The target is a PEP-CTERM system TPR-repeat lipoprotein from Alphaproteobacteria, possibly a single domain of it.

Target sequence: MSYGALTLLFDHQFEKALDWAERARDVPNCQYWATAHAVVALANLGRDKDLAKMVHNLMVEEPKFSRSFAKKKLFYLKRDDQMELYLAGLAKAGIPA

Starting antibody Fv, with heavy and light chains each numbered sequentially: VH: EVQLVQSGPELKKPGASVKVSCKASGYTFTEYLLNWVRQAPGQGLEWMGWINAFNRVLTYADDFKGRFVFSLDTSVSTAYLQISSLKAEDTAVYYCERPYEEDNWGQGTLVTVSS VL: DIQVTQSPSSLSASVGDRVTITCITSTDIGFDLNWYQQKPGKVPKLLISGAVVLEPGVPSRFSGSGSGTDFTLTISSLQPEDVATYYCLQDFSDPETFGQGTKVEIK

The predicted pose of the binder on its target:
Amino acid sequence: MSYGALTLLFDHQFEKALDWAERARDVPNCQYWATAHAVVALANLGRDKDLAKMVHNLMVEEPKFSRSFAKKKLFYLKRDDQMELYLAGLAKAGIPA
Amino acid sequence: EVQLVQSGPELKKPGASVKVSCKASGYTFTEYLLNWVRQAPGQGLEWMGWINAFNRVLTYADDFKGRFVFSLDTSVSTAYLQISSLKAEDTAVYYCERPYEEDNWGQGTLVTVSS
Amino acid sequence: DIQVTQSPSSLSASVGDRVTITCITSTDIGFDLNWYQQKPGKVPKLLISGAVVLEPGVPSRFSGSGSGTDFTLTISSLQPEDVATYYCLQDFSDPETFGQGTKVEIK
Repeated sequence: MSYGALTLLFDHQFEKALDWAERARDVPNCQYWATAHAVVALANLGRDKDLAKMVHNLMVEEPKFSRSFAKKKLFYLKRDDQMELYLAGLAKAGIPA
Repeated sequence: EVQLVQSGPELKKPGASVKVSCKASGYTFTEYLLNWVRQAPGQGLEWMGWINAFNRVLTYADDFKGRFVFSLDTSVSTAYLQISSLKAEDTAVYYCERPYEEDNWGQGTLVTVSS
Repeated sequence: DIQVTQSPSSLSASVGDRVTITCITSTDIGFDLNWYQQKPGKVPKLLISGAVVLEPGVPSRFSGSGSGTDFTLTISSLQPEDVATYYCLQDFSDPETFGQGTKVEIK
């Protein structure tokens, strides 16, 4: 489910990644991952007002969310550049360590 | 290097209160959460909940809602577990833990509750 | 709440034996299972994160496998210093849930 948005993020198709992630947010139990992917997409798009709203949503949906949380949960990203892109997007969004 | 140093052992009577401290060093305290974990003598590990120093949000496992209170003092990078109205079944080692990147455990605090 | 059933509750094996410990969860948790070692009188130590990721400094005889609902910790060649109780932990959702533990002893 979150696979589609991640693939688009790593292909640098941030508008499509955002669209995929927003549609996937309606999935129970995994909503915050879709929100996190949208945060990374919005950070890369430079859409600061939309980013701030999405960050708020993320932290409400998963109050434990952090860059270290994401790094652990996304351990399966095989390429260091994929992990670096994701964490850099979260860092730009102001997500805590 | 991440370190979590807990307060020393406590011997208490039923009905008393105790406050366990967990002093953090080696990282930015206000950017991470801490778990609390209990282990009764000879028993397994029990997750009690967490407190997030970043936003002060917390949660308790159901068995720990009520008499157990997590708190923080960010000025001294310290988390606290307070247990009120102590019962004999509260006798356990209590751990604080910083999970995820650089998972690290405090040394544990033995709280003994006996008449 | 997600139930985690760990088995066996205890085992006794000889040095050099292959040891396997299993955890089964009541729902699909992906890879969000961790393995901890607790030596007698010591604090728990994380061995395996994300079901399969060996933590730094952990001997290579330890490995984790599985995903979804079925997870295994393997010690390929049991050593005397591996005498401990092993716990799995699901951190897919709150409340996080430990398995009951597996006490490993040398014959």

Every structure and every effect on binding here is a computational prediction, and none is measured.

The first variant swaps heavy Tyr32 to Lys in CDR-H1, where the tyrosine rests against target Ala97. The predicted consequence for complex formation is no real difference. Lys32 makes a hydrogen bond to the backbone of Ala97, but its neighbour, heavy Glu31, loses its own hydrogen bond and packing there. The gain and loss probably cancel, and the starting design stays in place.

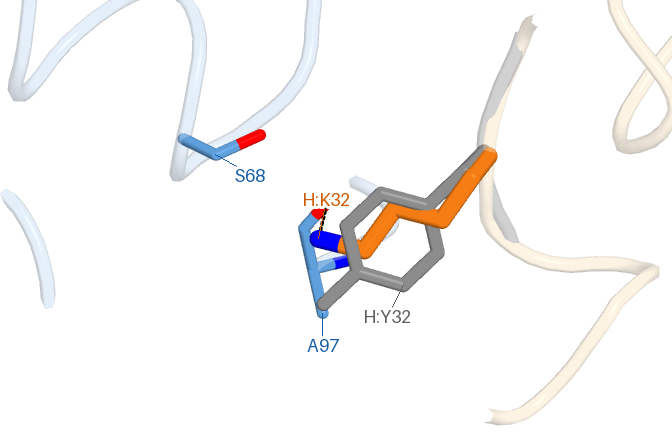
Heavy Tyr32 to Lys near target Ser68 and Ala97, with the old side chain in gray, the new one in orange and target residues in blue. Dashes in these pictures mark polar contacts in a single prediction; the discussion ignores those that don't recur across predictions.

Next is light Asp94 to Asn in CDR-L3, where the aspartate forms a salt bridge with target Lys64. This variant behaves as a severely compromised binder in the prediction. The model can no longer place the antibody reliably, so there are no new contacts to read. Asparagine is nearly the same size as aspartate but neutral, which suggests that the charge is what counts. Asp94 stays.

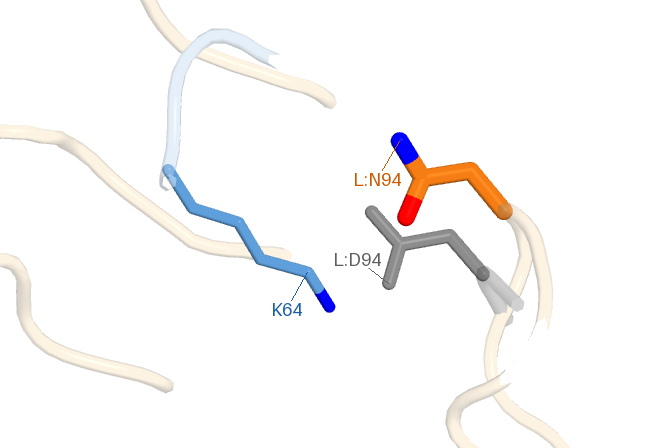
Light Asp94 to Asn, shown with target Lys64.

Heavy Leu33 to Tyr changes a CDR-H1 residue that lies against the same target lysine. In a couple of words, the predicted result is much worse. No dependable complex emerges. Leucine suits the hydrocarbon stem of a lysine, and a larger, rigid ring may crowd Lys64 away from its acidic partners. The swap is dropped.

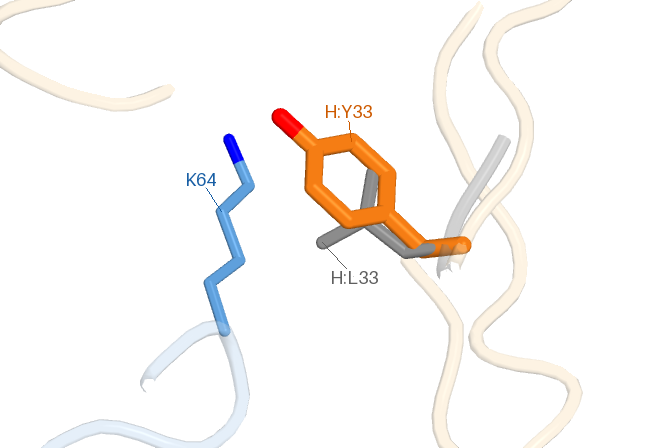
Heavy Leu33 to Tyr, shown with target Lys64.

Light Asp94 to Ser returns to the salt bridge with target Lys64. The computed effect on complex formation is a large loss, and the binding arrangement is again uncertain. Serine and asparagine can both form hydrogen bonds, yet neither stands in for aspartate. Their shared lack of a negative charge is the simplest explanation, and Asp94 is retained.

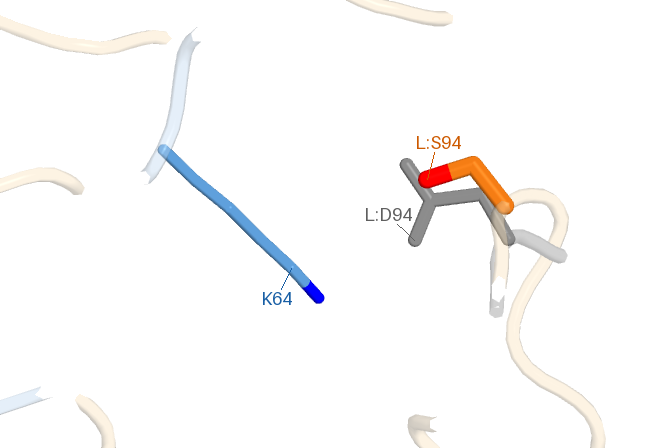
Light Asp94 to Ser, shown with target Lys64.

The next variant combines light Ser49 to Gly with light Asp91 to Glu. Ser49 is a framework residue that only grazes target Lys72. Asp91, in CDR-L3, forms salt bridges with target Lys72 and Lys73, plus a backbone hydrogen bond to Lys73. The pair is predicted to give an improved binder. Glu91 keeps all of those interactions, and Gly49 remains marginal. The longer acid may reach the lysines more comfortably, or glycine may free some room, but neither swap is tested alone. Both enter the best design so far.

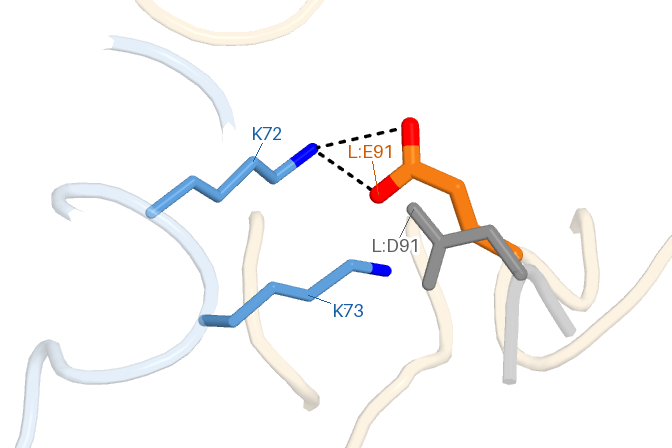
Light Asp91 to Glu, shown with target Lys72 and Lys73.

Heavy Asn55 to Asp alters a CDR-H2 residue in faint contact with target Met59 and Pro63. In a word, the prediction is better. Asp55 only brushes Met59 and makes no salt bridge, so the contacts do not explain the gain. An added negative charge could suit this lysine-rich face from a distance. Asp55 is carried forward.

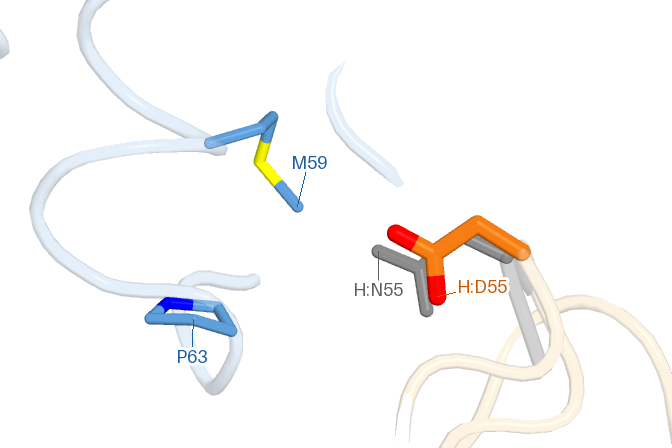
Heavy Asn55 to Asp, shown with target Met59 and Pro63.

Light Asn34 to Tyr comes together with light Val53 to Phe. Asn34, in CDR-L1, hydrogen-bonds to target Lys72, while Val53, in CDR-L2, sits against target Phe75. For complex formation, the prediction is a steep loss. The model finds no convincing fit. Both swaps put large rings where compact side chains were, so crowding is plausible, as is the cost of losing the bond to Lys72. The blame cannot be divided, and neither is kept.

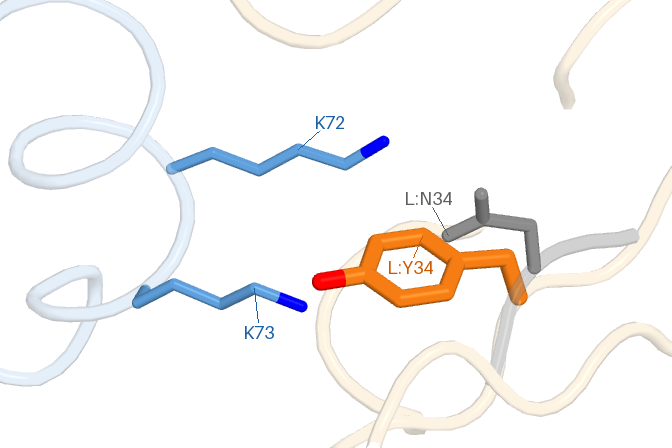
Light Asn34 to Tyr, shown with target Lys72 and Lys73.

Light Phe31 to Tyr adds a hydroxyl to a CDR-L1 ring that leans on target Phe75. The variant is modelled as a binder about equal to the best design so far. Tyr31 keeps the contact with Phe75 and gains no hydrogen bond. The ring seems to do the work in either form, and Phe31 remains.

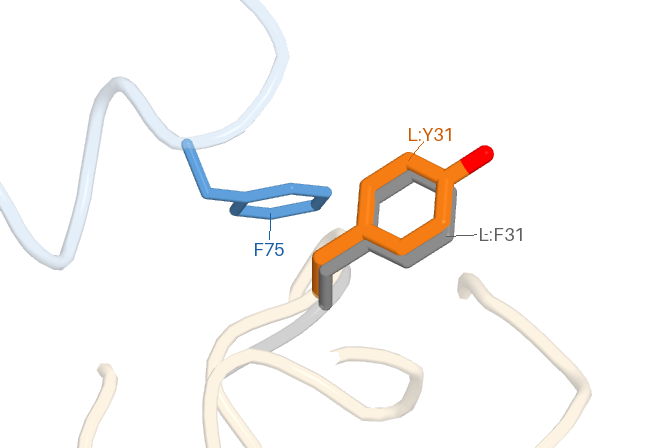
Light Phe31 to Tyr, shown with target Phe75.

Heavy Tyr32 to Phe is paired with heavy Tyr100 to Gln. Tyr32 touches target Ala97, and Tyr100, in CDR-H3, lies across target Ser68, Phe69 and Lys72. Summed up briefly, the prediction is far worse. The complex has no trustworthy geometry. Position 32 has already tolerated lysine, so suspicion falls on Gln100, which lacks a broad aromatic face to lay against the target helix. No variant isolates that swap, however. Both tyrosines stay.

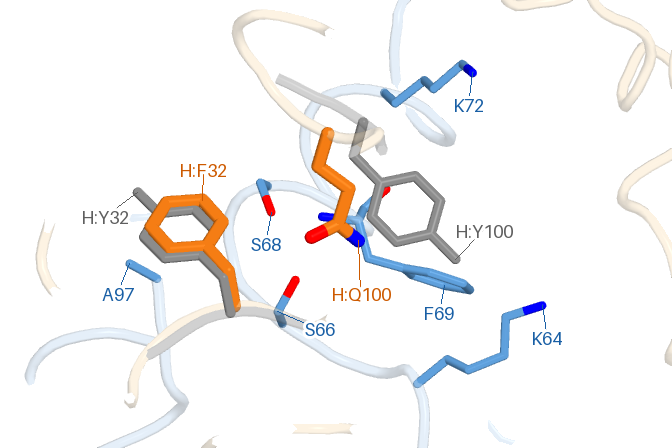
Heavy Tyr100 to Gln and heavy Tyr32 to Phe, laid onto the earlier design's pose, with target Lys64, Ser66, Ser68, Phe69, Lys72 and Ala97.

The following variant takes heavy Glu101 to Tyr and light Gly49 to Ser. In the best design so far, Glu101 of CDR-H3 touches target Ser68 and Lys71 and forms a salt bridge with that lysine, while Gly49 is just within reach of target Lys72. The expected consequence for complex formation is a major loss, with no reliable placement of the antibody. Serine at light 49 was compatible with the starting complex, so trading the acid for a bulky neutral ring is the likelier cause, though the swaps are not separated. Neither is adopted.

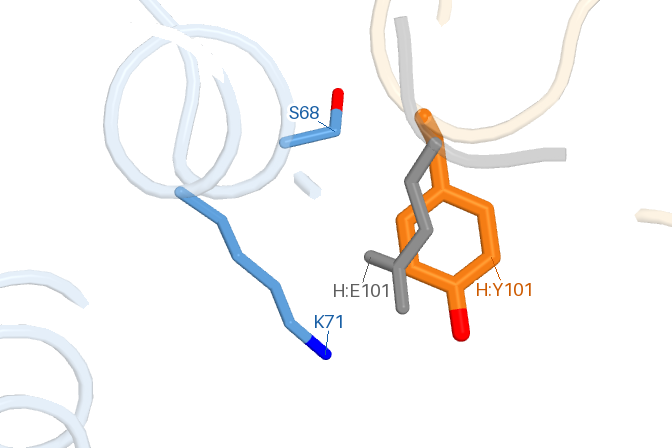
Heavy Glu101 to Tyr, shown with target Ser68 and Lys71.

Heavy Glu31 to Ile is combined with heavy Glu101 to Asp. Glu31, in CDR-H1, contacts target Pro96 and Ala97 and hydrogen-bonds to the Ala97 backbone. Glu101 is again the partner of target Ser68 and Lys71. This variant comes out as a badly weakened binder in the prediction, and its position on the target is unresolved. An isoleucine side chain cannot hydrogen-bond, and aspartate keeps the charge but may fall short of Lys71. Either or both could be responsible, and both glutamates stay.

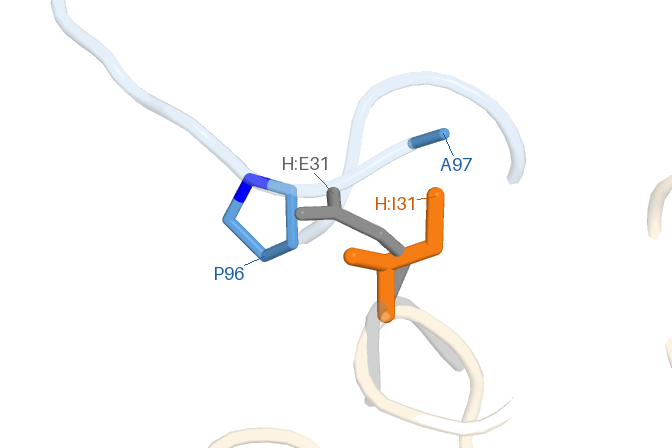
Heavy Glu31 to Ile, shown with target Pro96 and Ala97.

Heavy Phe54 to Tyr modifies a CDR-H2 ring that rests on target Pro96. The one-word summary of the prediction is neutral. Tyr54 holds the proline contact and adds a hydrogen bond to the backbone of target Gly94. That bond may only repay the cost of taking the hydroxyl out of water. Phe54 is retained.

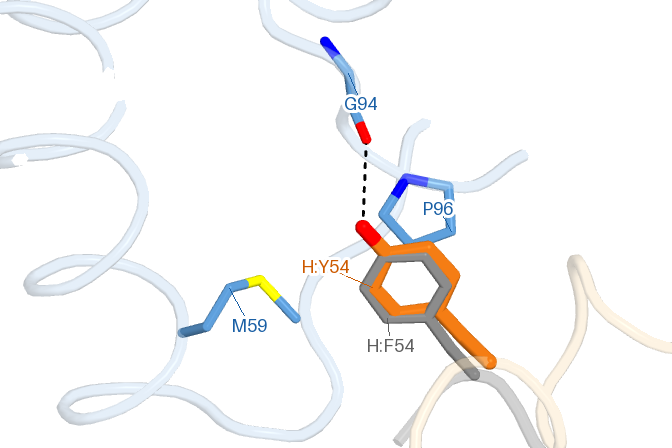
Heavy Phe54 to Tyr, shown with target Met59, Gly94 and Pro96.

Light Glu96 to Phe replaces the CDR-L3 acid that joins light Asp94 in forming salt bridges with target Lys64. The predicted effect on complex formation is a large loss. The model cannot settle on a bound arrangement. Phenylalanine removes the charge and adds bulk, and together with the results at light 94, this suggests that Lys64 needs both acids. Glu96 stays.

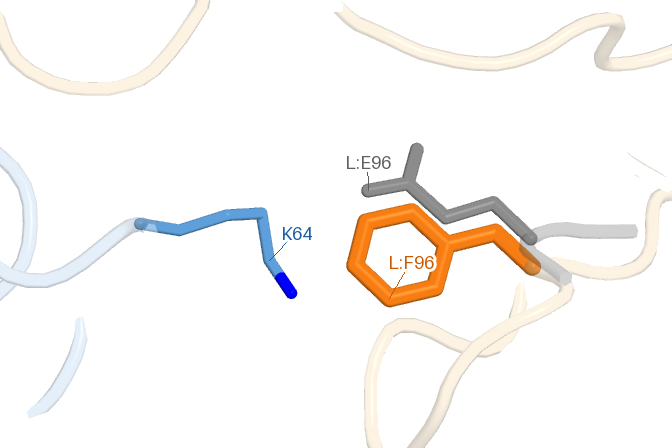
Light Glu96 to Phe, shown with target Lys64.

Heavy Phe54 to Val revisits the ring on target Pro96. The variant is computed to be a poorer binder than the best design so far. Val54 still reaches the proline, but heavy Glu31 no longer does. Since tyrosine is tolerated here and valine costs something, a flat aromatic face probably covers the proline better than a small branched side chain. The swap is discarded.

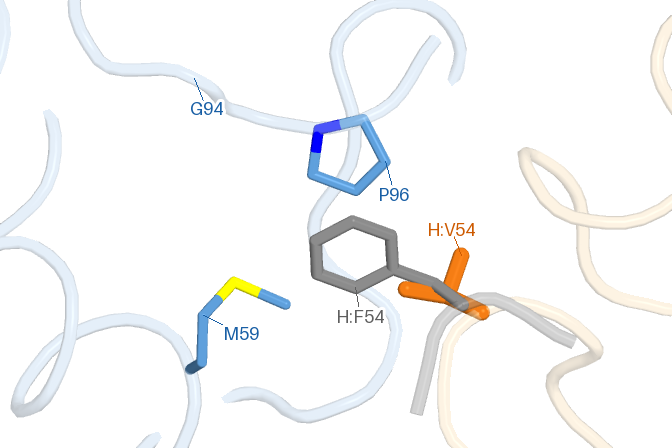
Heavy Phe54 to Val, shown with target Met59, Gly94 and Pro96.

Light Gly50 to Ser adds a side chain at a CDR-L2 position that only skims target Lys72 and Phe75. Put in a word, the prediction is better. Ser50 hydrogen-bonds to the backbone of Lys72 and settles against Phe75. It appears small enough to fill the gap without disturbing its neighbours, and it is carried forward.

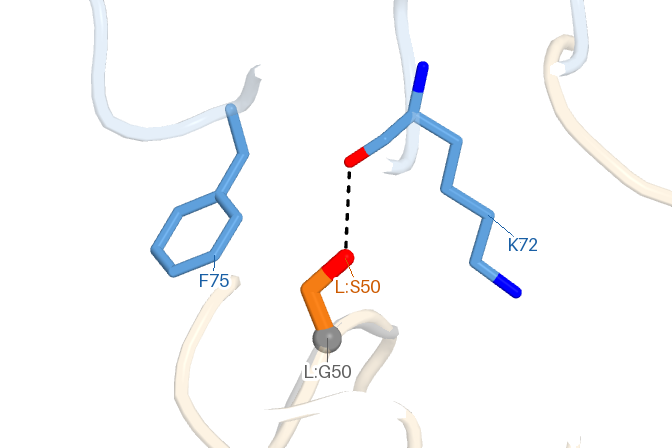
Light Gly50 to Ser, shown with target Lys72 and Phe75.

This last variant is the best design overall, carrying heavy Asn55 to Asp, light Ser49 to Gly, light Gly50 to Ser and light Asp91 to Glu. It is predicted to bind far better than the starting design, although the modelled interface is only moderately certain.

Final sequence: VH: EVQLVQSGPELKKPGASVKVSCKASGYTFTEYLLNWVRQAPGQGLEWMGWINAFDRVLTYADDFKGRFVFSLDTSVSTAYLQISSLKAEDTAVYYCERPYEEDNWGQGTLVTVSS VL: DIQVTQSPSSLSASVGDRVTITCITSTDIGFDLNWYQQKPGKVPKLLIGSAVVLEPGVPSRFSGSGSGTDFTLTISSLQPEDVATYYCLQEFSDPETFGQGTKVEIK

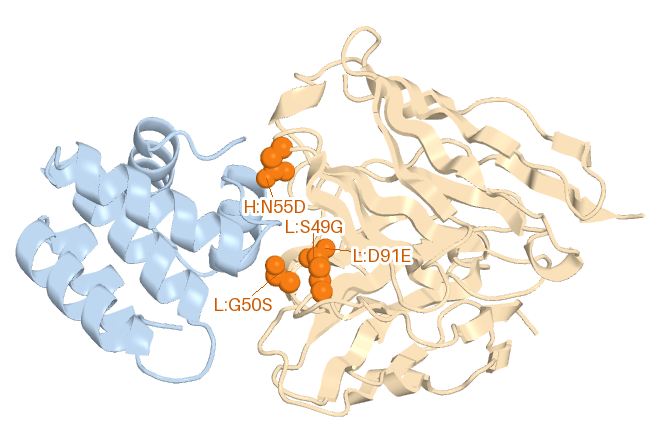
The whole final complex, with the target in pale blue, the binder in pale orange and side chains that differ from the start as orange spheres.

Against this target, the predictions chiefly favor acids that meet its lysines. Target Lys64 pairs with light Asp94 and Glu96, with heavy Leu33 and Trp50 alongside. Target Lys72 and Lys73 engage light Glu91, helped by light Asn34 at Lys72 and light Asp32 at Lys73, while target Lys71 pairs with heavy Glu101. An acid is also favored at heavy 55, despite its slight contact.

Around these charges, the modelled interface uses aromatic rings: heavy Tyr100 on target Ser68, Phe69 and Lys72, and either Phe or Tyr both at heavy 54, on target Pro96, and at light 31, on target Phe75. Polar side chains meet the target backbone, with light Ser50 at Lys72, heavy Asn52 at Pro63 and heavy Glu31 at Ala97.

The predictions argue against neutralizing either acid at Lys64, putting a large ring at heavy 33, or shrinking heavy 54 to valine. Added bulk at light 34 and 53 and changes at heavy 31, 100 and 101 also look risky, though that evidence comes from paired swaps. The predicted gains all come from small changes that leave the salt bridges intact.